Scientist: A phenylalanine sits on a strand of the target, beside a loop with two neighbouring arginines. The target is a MarR-family DNA-binding transcriptional regulator from Bacteroidota: MTKAQKGFFEVFTDFQCYILANMNKGEVNGVTATHYNLVEYIYRRGKTTGKKLATDFGISAPAISRQVRFLLENDLLSQEQSDEDRRVFYLKATDKGKLLIDTSESFREQVTKQASAILTKKELEDLASLLGKVLTKIKVHVM

The starting binder is a nanobody, numbered sequentially rather than by an antibody scheme: EVQLVESGGGVVQPGGSLRLSCVASRIDYTLVVVAWYRQTPGNQRDWLATIYLAGDAEYADSVKGRFTVSRDNAKNTVYLQMNSLRPEDTALYYCRDELLEYWGQGTLVTVSS

Colleague: That is target F89, next to R86 and R87. The binder's CDR2 lies against it, CDR1 meets the helix carrying target S65, and CDR3 reaches target G50 and K51. All structures and outcomes here are computed, not measured.

Scientist: The first trial changes L to W at position 99 and L to Y at position 100. Is it predicted to be stronger or weaker?

Colleague: Far weaker, by prediction. These CDR3 leucines cover target G50, I64 and V68. The variant has no reliable pose, so contacts cannot explain the loss.

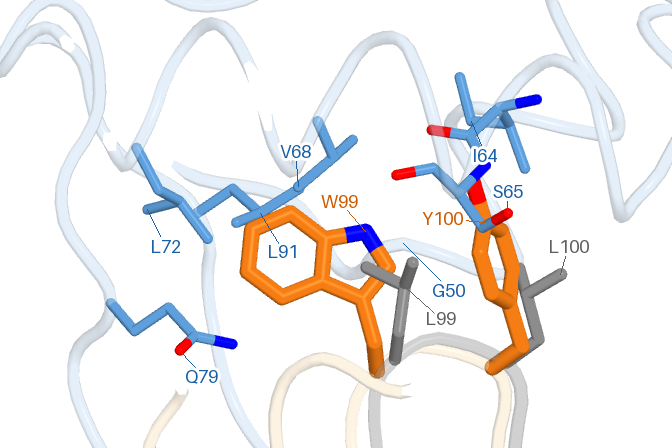
L to W at 99 and L to Y at 100 on the earlier pose near target G50 and V68, with old side chains gray, new ones orange and target residues blue. The close-ups each come from a single predicted structure, whose polar contacts are dashed; a bond that most other predictions lack is treated as absent in the text.

Scientist: What is the net effect of D to P at position 28, E to P at position 98 and Y to W at position 102?

Colleague: A predicted loss. The original residues touch target P62, F89 and A61, respectively. Prolines might constrain the loops, but the new placement is uncertain.

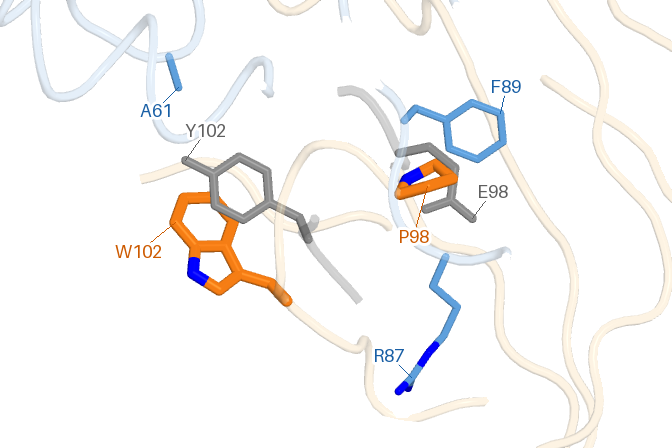
E to P at 98 and Y to W at 102 on the earlier pose, near target A61 and F89.

Scientist: Do Y to I at position 52 and Y to K at position 102 strengthen or weaken the complex?

Colleague: They weaken it in the model. Binder I52 keeps target F89 and adds Q79, but K102 lets go of target A61. Binder V33 and E98 also leave F89, which may contribute.

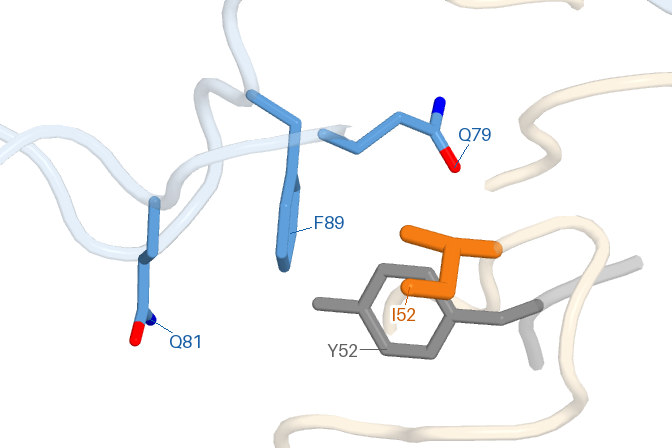
Y to I at 52, with target Q79, Q81 and F89.

Scientist: Do Y to L at position 52 and L to E at position 100 weaken the interaction?

Colleague: Yes, sharply, the prediction says, and no clear pose emerges. Binder L100 lies against target A61 and I64, a nonpolar patch that plausibly suits a charge poorly.

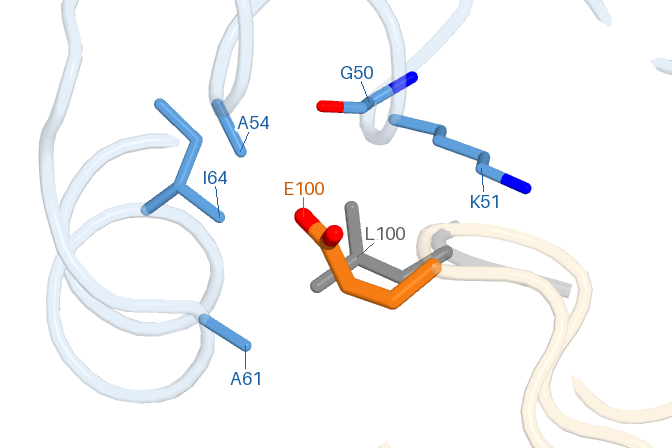
L to E at 100, with target K51, A61 and I64.

Scientist: Would Y to F at position 29 and E to G at position 101 be expected to raise or lower binding?

Colleague: They are predicted to lower it by a lot. Binder Y29, which rests on target A61 and S65, loses its hydroxyl, and glycine cannot replace E101's salt bridge to target K51. Without a dependable pose, either could matter.

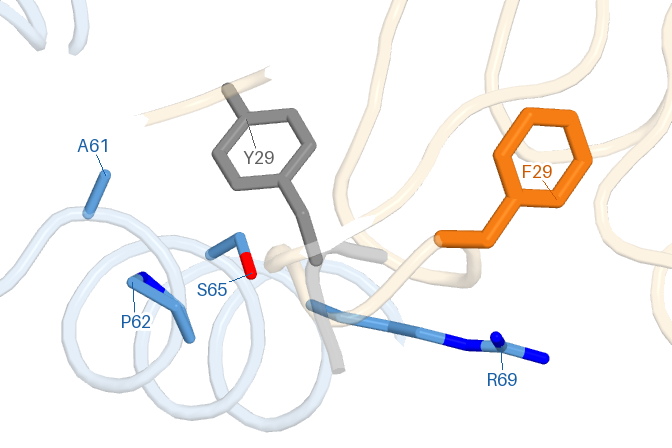
Y to F at 29 on the earlier pose, near target A61 and S65.

Scientist: Is the binder predicted to be stronger or weaker with D to A at position 28, T to I at position 30 and L to K at position 100?

Colleague: Much weaker, as modelled, with no settled placement. Binder D28 touches target P62, and T30 bonds through its backbone to target S65. Both lose polar side chains, while position 100 gains a charge near target K51, possibly repelling it.

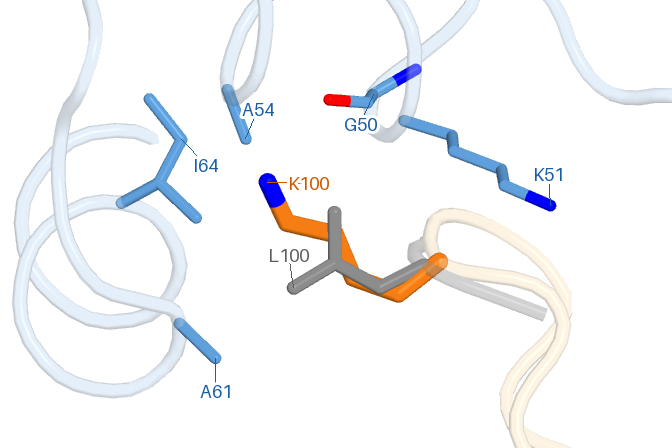
L to K at 100 on the earlier pose, near target K51 and I64.

Scientist: What is the net effect of Y to S at position 52, L to Y at position 53 and L to W at position 99?

Colleague: A large predicted gain, making this the best design so far. Binder S52 still touches target F89. Y53 trades packing on target R69 for L72 and hydrogen-bonds to E73 and, through its backbone, Q79. W99 gives up leucine's backbone bond to target K51 but reaches L91, keeping G50 and V68. Binder D28 also gains a salt bridge to target R66. The rings probably fill nonpolar surface better, though the credit belongs to all three mutations together.

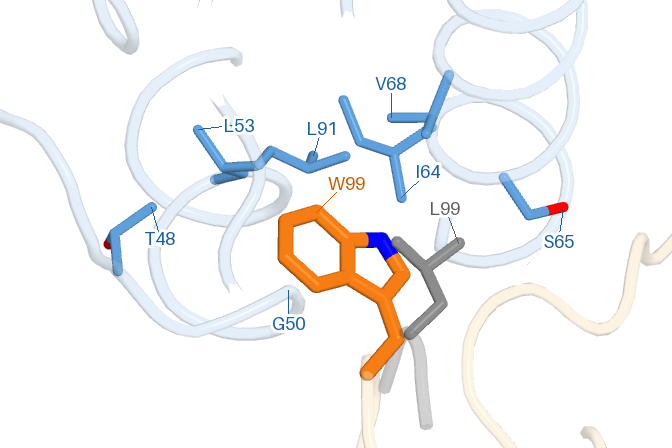
L to W at 99, with target G50, V68 and L91.

Scientist: From that design, do D to Y at position 28 and Y to M at position 102 strengthen or weaken the complex?

Colleague: They are predicted to weaken it. Binder Y28 keeps target P62 but loses the salt bridge and backbone bond to R66, and M102 slips off target A61. Either loss could be responsible.

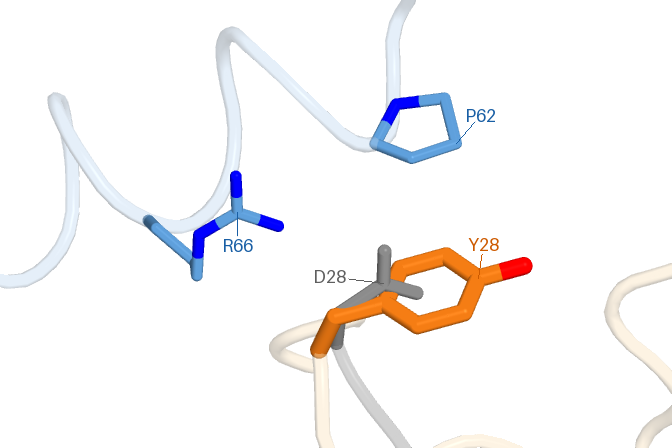
D to Y at 28, with target P62 and R66.

Scientist: Do Y to S at position 29 and L to R at position 100 weaken the interaction?

Colleague: Yes, greatly, in the model. Binder S29 abandons the tyrosine's contacts with target A61, P62 and S65, and R100 exchanges target I64 for P62. Binder D28 and T30 lose their bonds to target R66 and S65, suggesting that CDR1 loosens.

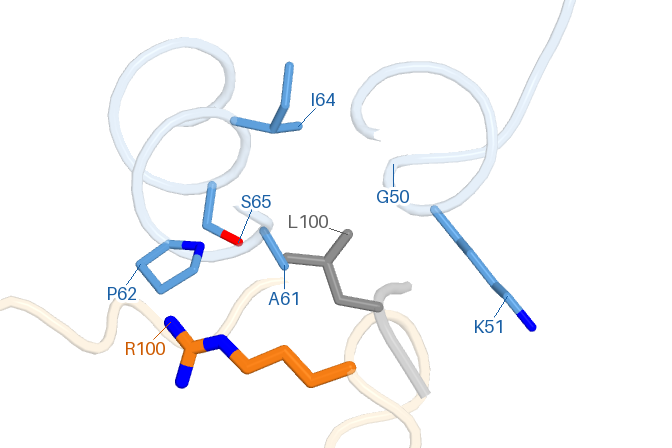
L to R at 100, with target A61, P62 and I64.

Scientist: Would T to Y at position 30, W to L at position 99 and L to R at position 100 be predicted to raise or lower binding?

Colleague: It is expected to fall a long way, with no trustworthy pose. This removes the threonine that hydrogen-bonds to target R69 and the ring against target L91, and again puts a charge beside target I64.

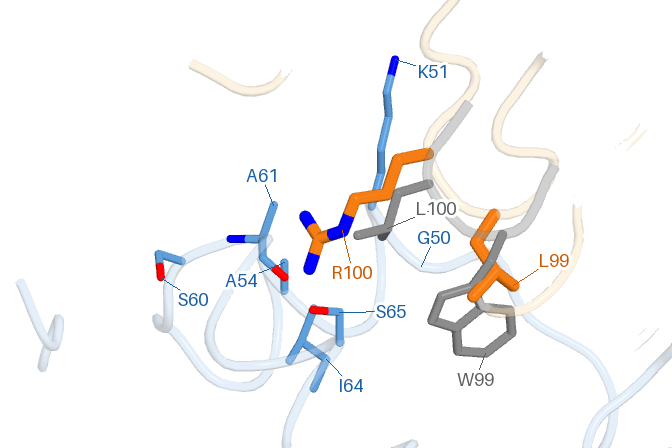
W to L at 99 and L to R at 100 on the earlier pose, near target G50 and I64.

Scientist: Is the modelled complex stronger or weaker with R to Q at position 26 and D to N at position 56?

Colleague: Neither, it is predicted about on par and isn't kept. Binder Q26 only grazes target P62, where arginine packs, and N56 meets target F89 as aspartate does. Neither charge seems essential.

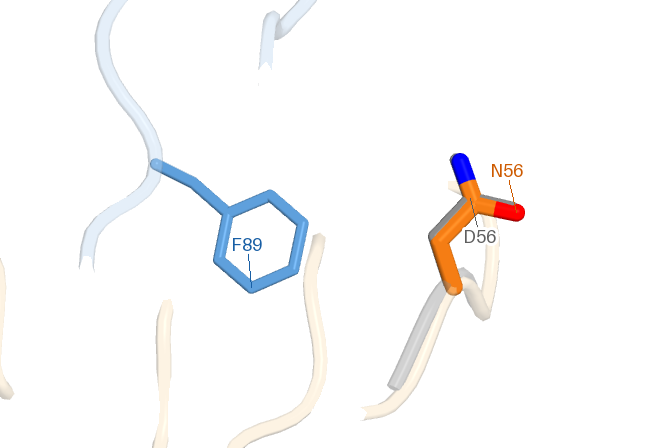
D to N at 56, with target F89.

Scientist: What is the net effect of T to D at position 50, Y to L at position 53 and E to W at position 101?

Colleague: A large computed loss, and the pose is unresolved. Binder T50 lies against target R87 and F89, where burying a carboxylate may be costly. The ring against target L72 and the acid paired with target K51 also disappear.

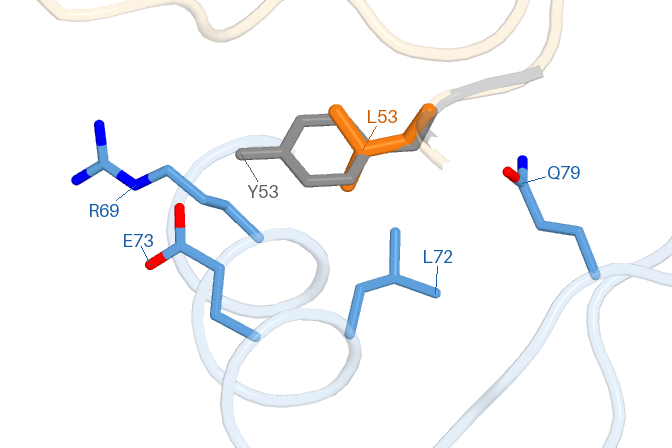
Y to L at 53 on the earlier pose, near target L72 and E73.

Scientist: Do Y to F at position 53 and A to T at position 54 strengthen or weaken the complex?

Colleague: Neither, by prediction, so the tyrosine design stays. Binder F53 loses the hydrogen bond to target E73 but packs against R69, L72 and E73, while position 54 still just brushes target Q79. The ring seems to matter more than its hydroxyl.

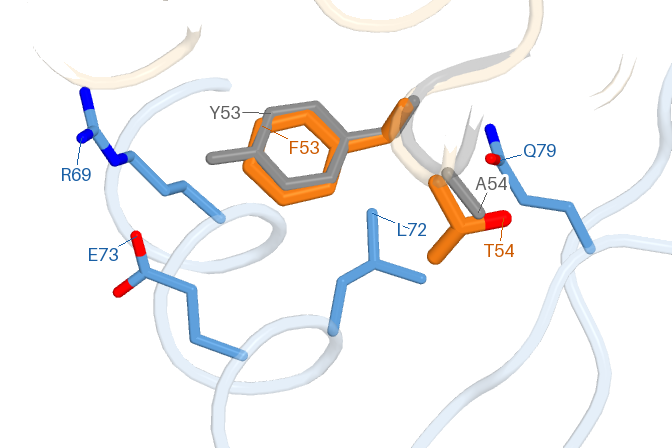
Y to F at 53 and A to T at 54, with target L72, E73 and Q79.

Scientist: Do E to D at position 58 and L to Y at position 100 weaken the interaction?

Colleague: No, it is predicted to tighten, and both carry forward. Binder D58 keeps the hydrogen bond to target Q81 and turns packing on R86 into a salt bridge. Y100 leaves target I64 but spans G50, K51, A54 and A61, hydrogen-bonding to G50's backbone. These gains apparently outweigh binder E101's lost salt bridge. W99 and Y100 fare badly together in the first trial, so their value seems to depend on the CDR2 sequence.

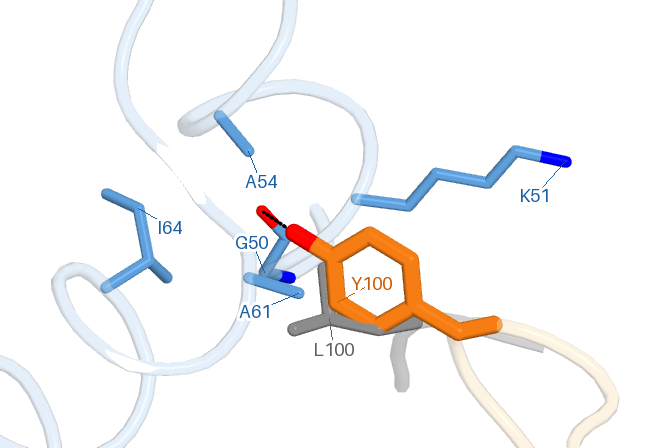
L to Y at 100, with target G50, K51, A54 and A61.

Scientist: Would D to W at position 28, Y to K at position 29 and D to G at position 58 be expected to raise or lower binding?

Colleague: They are predicted to lower it steeply, and no firm pose is found. The acids paired with target R66 and R86 both go, along with the ring against target P62.

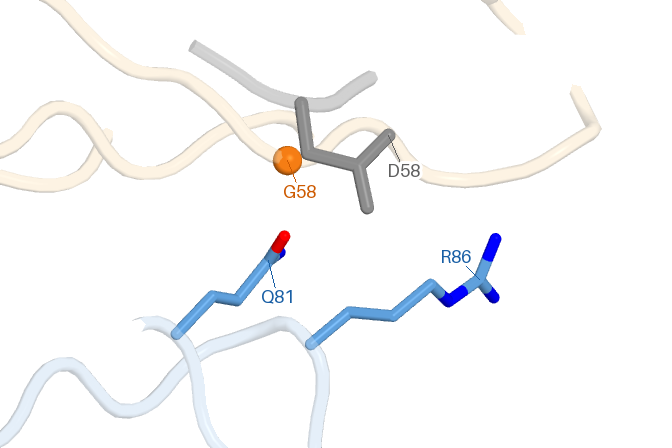
D to G at 58, with target Q81 and R86.

Scientist: Is the binder predicted to be stronger or weaker with S to F at position 52, D to G at position 56 and Y to H at position 100?

Colleague: Far weaker in the model, with no convincing placement. Binder F52 might crowd target Q79 and F89 now that its neighbour is aromatic, and H100 may not reach target G50's backbone. Binder D56 only skims target F89.

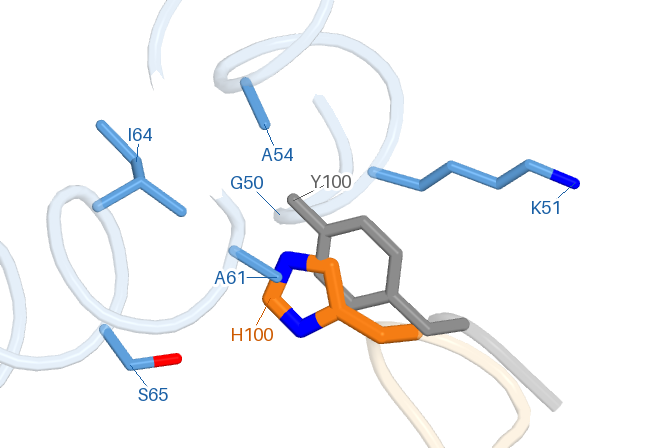
Y to H at 100, with target G50, A54 and A61.

Scientist: Which design is best overall?

Colleague: The one with S52, Y53, D58, W99 and Y100, predicted to bind far better than the start: EVQLVESGGGVVQPGGSLRLSCVASRIDYTLVVVAWYRQTPGNQRDWLATISYAGDADYADSVKGRFTVSRDNAKNTVYLQMNSLRPEDTALYYCRDEWYEYWGQGTLVTVSS

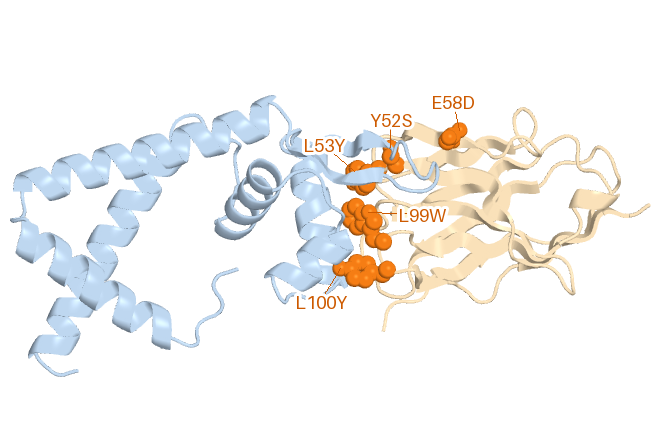
The final complex, target pale blue and binder pale orange, with changed side chains as orange spheres.

Scientist: What does this target want from a binder?

Colleague: The predictions favor aromatic rings at binder position 53, against target L72 and E73, at 99, against target V68 and L91, and at 100, along target G50 to A61. These come with a small serine at 52, beside target F89. They favor aspartates at 28 and 58 for target R66 and R86, and keeping binder Y29 and T30 on the helix around target S65. They disfavor variants that put a charge at 100, remove those acids or replace Y29. Because the mutations come in groups, each preference is an inference.